Mutating a nanobody against a crAss001_48 related protein

Target, a crAss001_48 related protein from Levilactobacillus namurensis: MIDDIETVYWDLRKEREDVYTKRNDLVTFLMNHGDEVSPDQQSYMHQQASAMNAYVNALTGRIEDLENQL

Starting nanobody, numbered sequentially along its chain: QVQLVESGGGLVQPGGSLRLSCVDSRSISGITVMNWYRQAPGKERELVAALFKSGKALYADSVKGRFTISRDNAKNTVYLQMRDLKPEDTAVYYCNLETGGPYGGDPWGQGTQVTVSS

This is the structural model for those sequences.
Amino acid sequence: MIDDIETVYWDLRKEREDVYTKRNDLVTFLMNHGDEVSPDQQSYMHQQASAMNAYVNALTGRIEDLENQL
Amino acid sequence: QVQLVESGGGLVQPGGSLRLSCVDSRSISGITVMNWYRQAPGKERELVAALFKSGKALYADSVKGRFTISRDNAKNTVYLQMRDLKPEDTAVYYCNLETGGPYGGDPWGQGTQVTVSS
Repeated sequence: MIDDIETVYWDLRKEREDVYTKRNDLVTFLMNHGDEVSPDQQSYMHQQASAMNAYVNALTGRIEDLENQL
Repeated sequence: QVQLVESGGGLVQPGGSLRLSCVDSRSISGITVMNWYRQAPGKERELVAALFKSGKALYADSVKGRFTISRDNAKNTVYLQMRDLKPEDTAVYYCNLETGGPYGGDPWGQGTQVTVSS
């Protein structure tokens, strides 16, 4: 079954907010407690945060495209 | 510079109604999406309603048919009319007015508390 545009839009909005919140928590941890983990963990956690930013940007593009159709 | 002021919350019995207001110093005619969110204690903030420039409105399933988002451009005000309120609607309600900038860049207000209790 193909979801309608409104369902997809709502789901994308929820997912973007969830990922953005988790990305902010990760960055906050790195800023305040980054020295408490190994250098490899710090490196991959920064890479993880960068990937989450890219994901949020892609979701934002999809959301804005759907807003033009609504 | 930008200030969002939510108001209209309060204590109400189940089945009651409240109208929330959101006032922003910016002209709301330049805003792309007007949103209401809520956050209950110990829970993540959730999107409740969105109003687009086209006039289209969308709602979370949990509030459809009970809540109505609207705007008054003359007063730079966005409203959330809540009817048939339930205990699970208890939360701090926040408005968020999107200007088309990067996601997460628009400020949050203090919110307005809605408590639904017998």

No experimental measurements were used; all structures and binding effects are computational predictions.

1. With V33Q, F52T and Y103M, the binder was predicted to bind far less tightly than the starting design, which remained the reference. Its Phe52 (CDR2) had rested against target Tyr9 and Leu70, and its Tyr103 (CDR3) against Arg16, Glu17, Tyr20 and Val56, while Val33 (CDR1) made little contact. The variant could not be placed reliably, perhaps because both aromatic rings were gone.

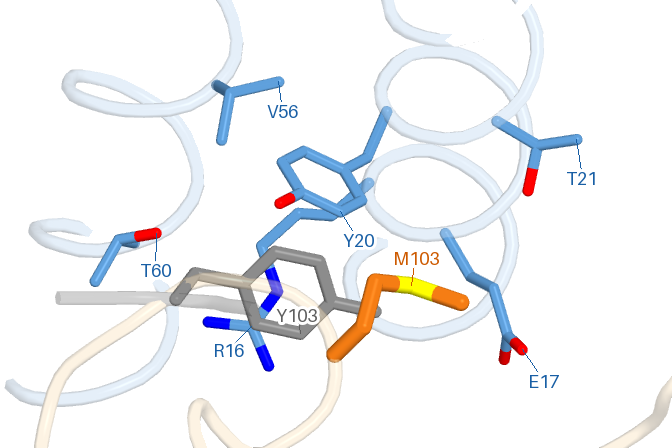
Y103M, laid onto the reference pose near target Arg16, Glu17 and Tyr20, with the old side chain gray, the new one orange and target residues blue. Dashes in these pictures mark polar contacts in a single prediction; the text counts only contacts that most of the models share.

2. The predicted effect of Y59M and E98N on affinity was detrimental. Binder Tyr59 had only grazed target Trp10, but Glu98 in CDR3 had formed a salt bridge with target Arg13, despite lying near the like-charged Glu67. Neutral asparagine could not keep that bridge, which may have mattered in this reference. No dependable pose emerged, and the pair was dropped.

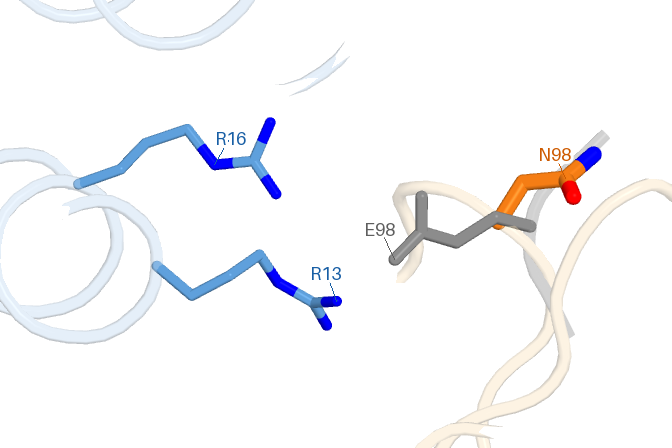
E98N, laid onto the reference pose near target Arg13 and Arg16.

3. With S54N and L58I, the computed affinity stayed about where it was. Binder Ile58 lay against target Glu6, Tyr9 and Trp10 as leucine had, and Asn54, like serine, merely brushed Leu70. These conservative CDR2 mutations preserved the contacts and were not adopted.

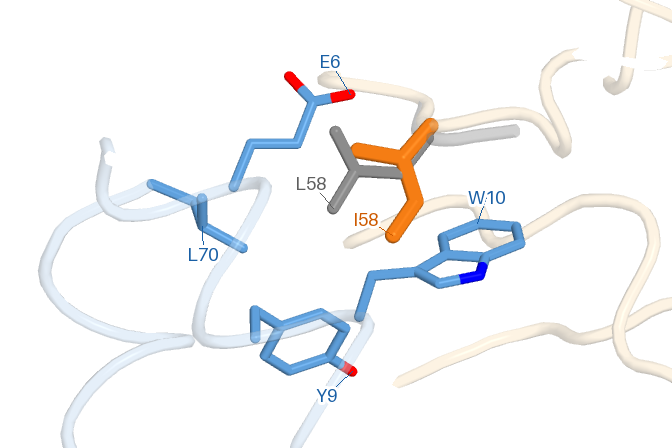
L58I with target Glu6, Tyr9, Trp10 and Leu70.

4. For A50E, S54F and E98D, the binding prediction was essentially unchanged, and the reference was kept. The pose, however, was different. Binder Glu50 formed a salt bridge with target Arg23 and touched Val27, Phe54 met Asn57 and Thr60, and Asp98 sat loosely by Ser50, without Glu98's bridge to Arg13. The similar outcome therefore said little about tolerance at the original site.

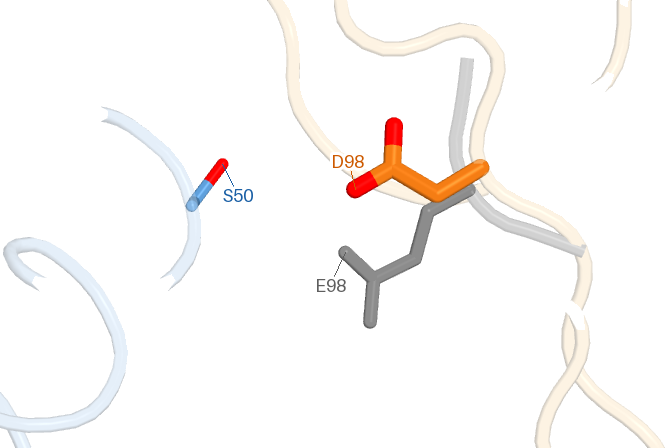
E98D near target Ser50, with the old binder laid onto the new pose.

5. Predicted affinity improved with T32R and L58N, and this variant became the reference. Thr32 in CDR1 had made no lasting contact, whereas the long Arg32 hydrogen-bonded to the backbone of target Glu67 and Asn68 and leaned on Leu70. Asn58 kept only Trp10 among leucine's partners. The pose shifted: binder framework residues Glu44 and Leu47 gained hydrogen bonds to Asn24 and Lys14, respectively, while the Lys56–Glu6 and Glu98–Arg13 salt bridges and the Tyr37–Arg13 hydrogen bond disappeared. Arginine's reach was a plausible benefit, but neither mutation was tested alone.

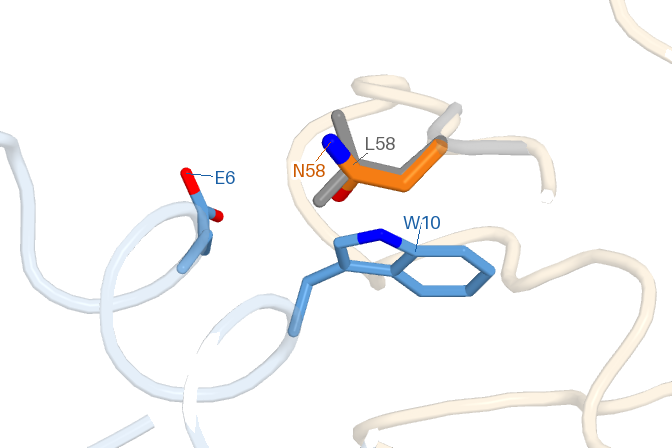
L58N near target Glu6 and Trp10, with the old binder laid onto the new pose.

6. With F52W and N58D, the binder was expected to bind much less tightly, and both were discarded. Binder Phe52 had fitted against target Glu6, Tyr9 and Leu70, and Asn58 against Trp10. The variant had no trustworthy pose. Tryptophan may have been too bulky, or aspartate's charge unwelcome beside Trp10 and the acidic Glu6.

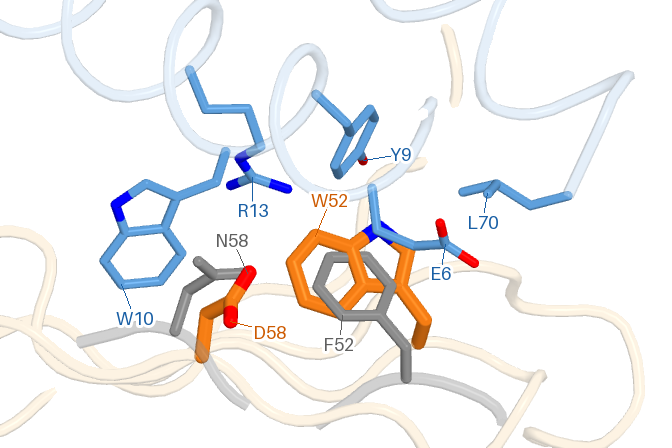
F52W and N58D with target Glu6, Tyr9, Trp10, Arg13 and Leu70.

7. The modelled effect of R32Y and N58D on affinity was strongly detrimental, so the reference stood. Tyrosine lacked the guanidinium group with which binder Arg32 could donate hydrogen bonds to the backbone of target Glu67 and Asn68. Again the binder's placement was uncertain. Since Asp58 was shared with the previous variant, it could have contributed to both losses.

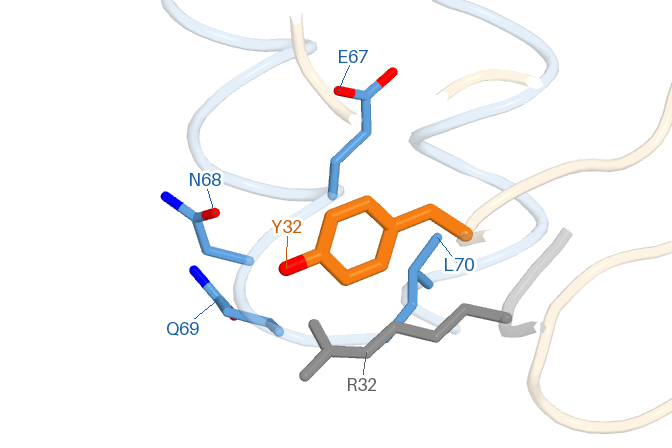
R32Y with target Glu67, Asn68, Gln69 and Leu70.

8. With E98L and G100R, the predicted affinity rose, and both CDR3 mutations entered the reference. Binder Glu98, already without its salt bridge, had still been close to the negatively charged target Glu67. Leucine instead nestled against Glu67, probably trading repulsion for nonpolar contact. Arg100, replacing a glycine that skimmed Glu67 and Asn68, found no stable partner, although its charge may have suited this acidic region. Binder Arg32 lost its bond to Asn68.

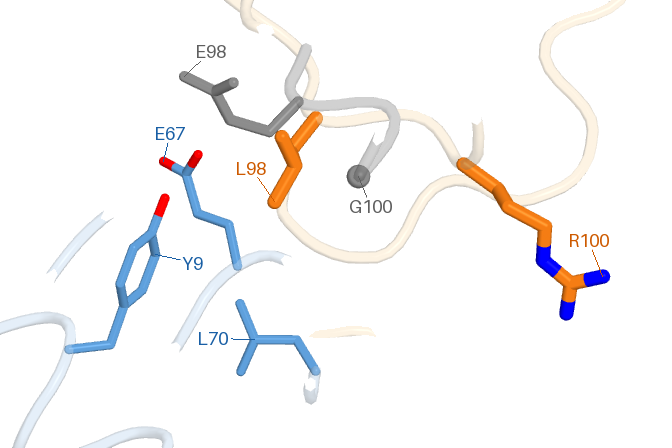
E98L and G100R with target Tyr9, Glu67 and Leu70.

9. For F52S and N58I, predicted binding was greatly weakened, and neither was kept. Serine was too small to replace the ring of binder Phe52 against target Glu6 and Tyr9, and no convincing pose was found. Isoleucine at 58, where asparagine had touched Trp10, had been tolerated in variant 3. That pointed toward Ser52, although the reference had since changed.

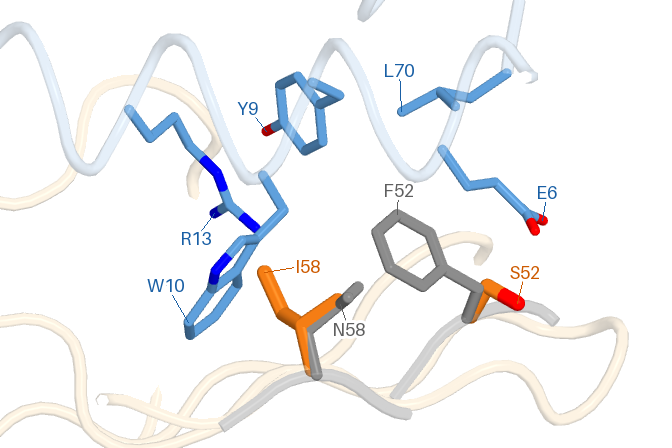
F52S and N58I, laid onto the reference pose near target Glu6, Tyr9 and Trp10.

10. Computed affinity was compromised by F52H and N58E, which were set aside. Binder His52 still touched target Glu6 but no longer Tyr9. Glu58 retained the Trp10 contact, and framework Tyr37 regained its hydrogen bond to target Arg13. The smaller, more polar ring at 52 seemed a poorer match for Tyr9, though the added negative charge may also have counted.

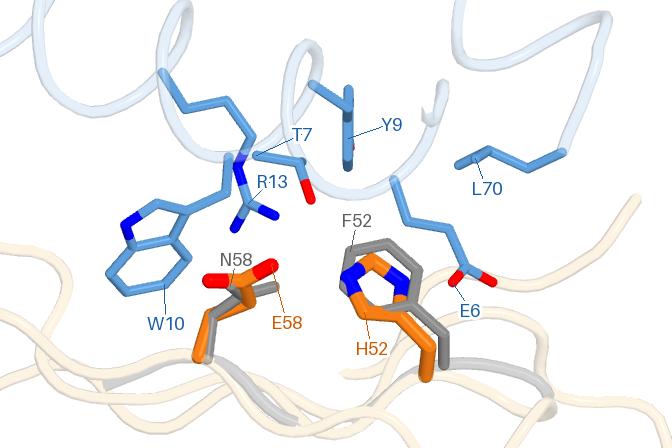
F52H and N58E with target Glu6, Tyr9, Trp10 and Arg13.

11. With G30D, A57Q and D106N, the binder was predicted to bind more tightly, making this the new reference. None of these positions, in CDR1, CDR2 and CDR3 respectively, held a consistent target contact before or after. Elsewhere, binder Arg32 moved its backbone hydrogen bond from target Glu67 to Leu70, Leu98 reached Leu70, and Arg100 bonded to the backbone of Asn68. An indirect effect on the loops was possible, but the contacts did not reveal which mutation was responsible.

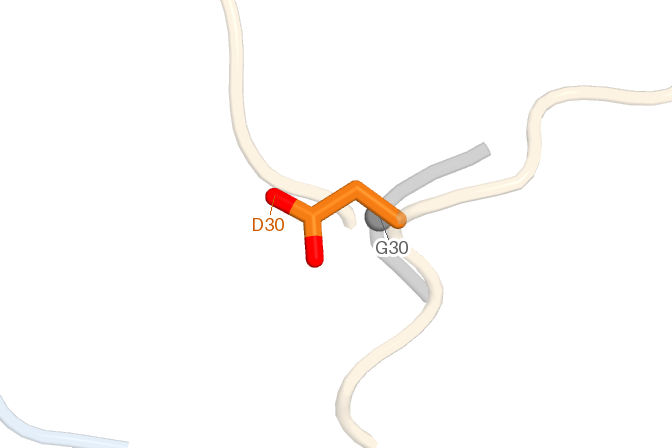
G30D, with no target residue near enough to be drawn.

12. The expected effect of N58P, L98G and Y103L on affinity was severely detrimental, and they were not retained. Binder Pro58 still met target Trp10, and position 103 had no persistent contact either way. Glycine, lacking a side chain, gave up Leu98's snug fit against Glu67 and Leu70, a likely cost. Binder Val33, Lys56 and Arg100 also lost contacts with Tyr9, Glu6 and Leu70, respectively.

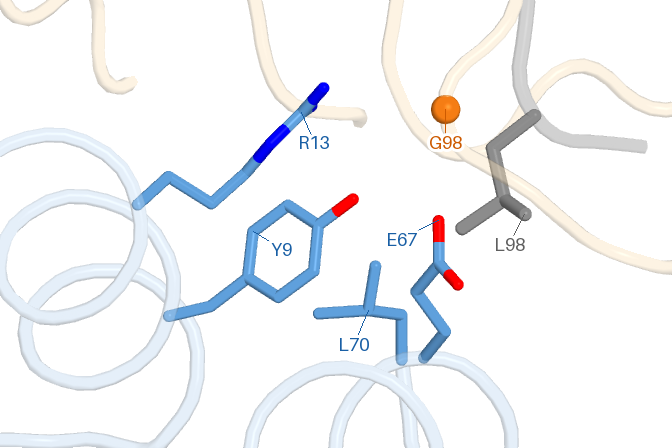
L98G with target Tyr9, Arg13, Glu67 and Leu70.

13. With F52L, K56H and Y59W, the modelled affinity fell sharply, leaving the reference in place. Binder Leu52 touched target Glu6, Tyr9 and Trp10 but not Leu70. His56 hydrogen-bonded to Glu6 and Trp10, giving up lysine's salt bridge with Asp4 and hydrogen bond to Thr7, while Trp59 had no regular partner. The pose shifted, and binder Leu47 lost its hold on Trp10 and the Lys14 backbone. The new bonds apparently did not compensate.

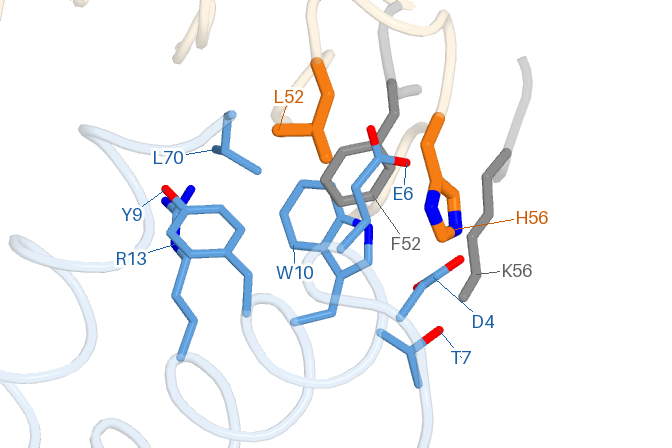
F52L and K56H with target Asp4, Glu6, Thr7, Tyr9, Trp10 and Leu70.

14. For V33D and N58D, the prediction was much weaker binding, and the pair was dropped. Binder Val33 had rested on target Tyr9, and Asn58 on Trp10. No reliable complex was obtained. Both mutations put a carboxylate where a neutral side chain had met an aromatic ring, and shedding water from such charges would probably have been costly.

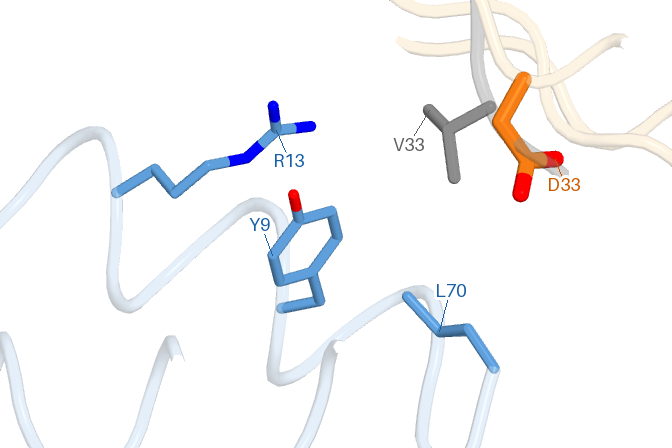
V33D, laid onto the reference pose near target Tyr9, Arg13 and Leu70.

15. Predicted affinity was reduced by L98T and R100D, so the reference was unchanged. Binder Thr98 hydrogen-bonded to target Tyr9 and still touched Glu67, but lost Leu70. Arg100 had bonded to the backbone of Glu67, Asn68 and Leu70, whereas Asp100 held none of them. Aspartate could not donate hydrogen bonds to carbonyl oxygens, and the new bond from Arg32 to Glu67 seemingly fell short as a replacement.

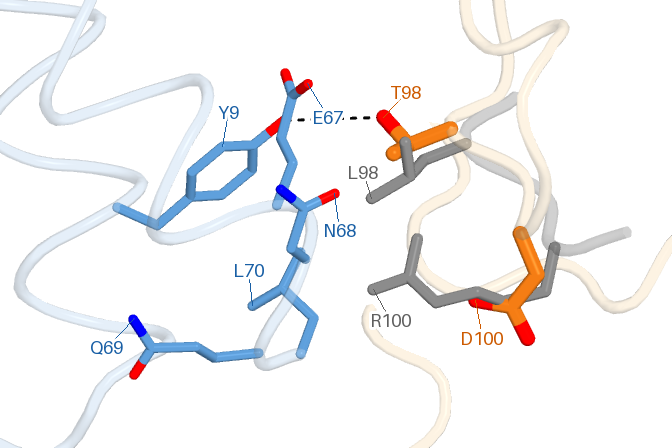
L98T and R100D with target Tyr9, Glu67, Asn68 and Leu70.

16. With N58A and L98G, the binder was computed to bind far less tightly, and neither was carried forward. Binder Ala58 kept the contact with target Trp10, but Gly98 only grazed Tyr9, Arg13 and Glu67. Arg100 lost its bonds to Asn68 and Leu70, although Arg32, Val33 and Tyr37 gained contacts. Together with variant 12, this suggested that Leu98 both filled space and helped position Arg100.

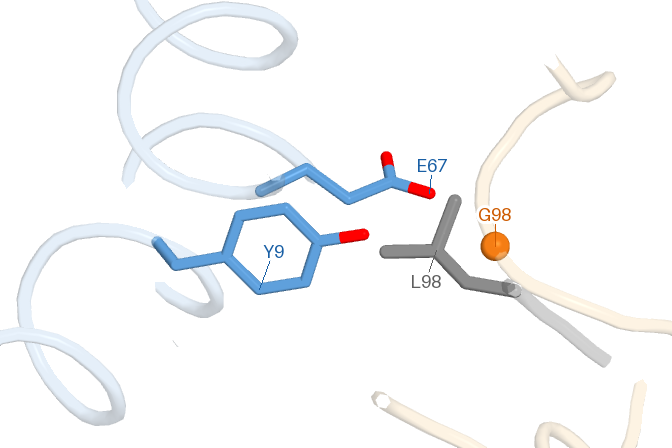
L98G near target Tyr9 and Glu67, with the old binder laid onto the new pose.

17. The predicted effect of F52K and S54K on affinity was strongly unfavorable, and the reference was retained. Binder Phe52 had lain against target Glu6, Tyr9 and Leu70, and Ser54 had hydrogen-bonded to Glu6. The variant's pose could not be established. Despite the acidic neighbor, flexible lysines apparently made poor substitutes for a rigid ring and a short hydroxyl side chain.

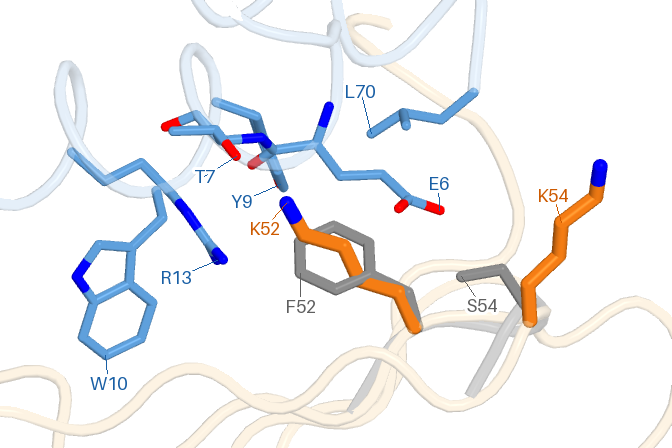
F52K and S54K, laid onto the reference pose near target Glu6, Tyr9 and Leu70.

18. With F52H and R100F, the expected affinity dropped steeply, and both were rejected. Neither new residue kept a stable contact: binder Phe52's fit against target Glu6, Tyr9 and Leu70 was gone, as were Arg100's backbone hydrogen bonds. The pose shifted, also costing the Lys56–Asp4 salt bridge and the Val33–Tyr9 and Leu98–Leu70 contacts. Changing two anchors together probably left too little to hold the binder in position.

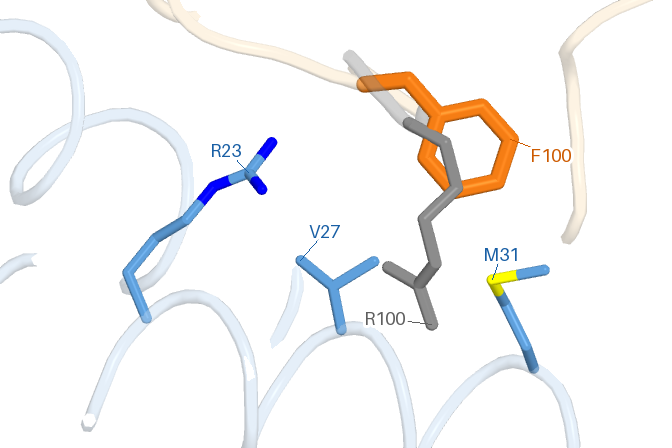
R100F near target Arg23, Val27 and Met31, with the old binder laid onto the new pose.

The best design was variant 11, carrying G30D, T32R, A57Q, L58N, E98L, G100R and D106N. It was predicted to bind far better than the start, with a confidently modelled interface.

Final sequence: QVQLVESGGGLVQPGGSLRLSCVDSRSISDIRVMNWYRQAPGKERELVAALFKSGKQNYADSVKGRFTISRDNAKNTVYLQMRDLKPEDTAVYYCNLLTRGPYGGNPWGQGTQVTVSS

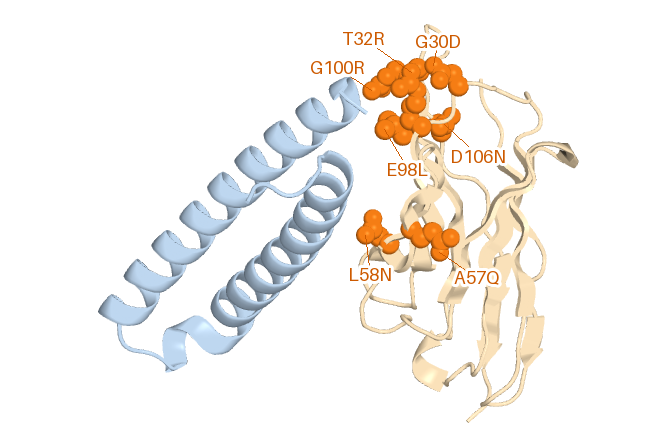
The final complex, with the target pale blue, the binder pale orange and side chains that differ from the start as orange spheres.

The predictions favored a binder that covered target Tyr9 and Trp10 with uncharged side chains. Phe52 and Val33 met Tyr9, while Leu47, Ala50 and Asn58 met Trp10. Framework Leu47 also lay against Arg13 and Lys14 and made backbone hydrogen bonds to Lys14 and Glu17, with binder Asn35 bonding to Arg13 and Glu44 resting on Tyr20.

At the end of the target chain, from Glu67 to Leu70, they favored a nonpolar leucine at binder position 98, with arginines at 32 and 100 donating hydrogen bonds to the backbone. Near its beginning, they favored Lys56 pairing with target Asp4 and bonding to Thr7, and a small Ser54 bonding to Glu6.

The predictions argued against replacing Phe52, placing acidic residues at 33, 58 or 100, shrinking Leu98, or exchanging either arginine for an aromatic residue. Because every variant combined mutations, these preferences for individual positions remained inferences.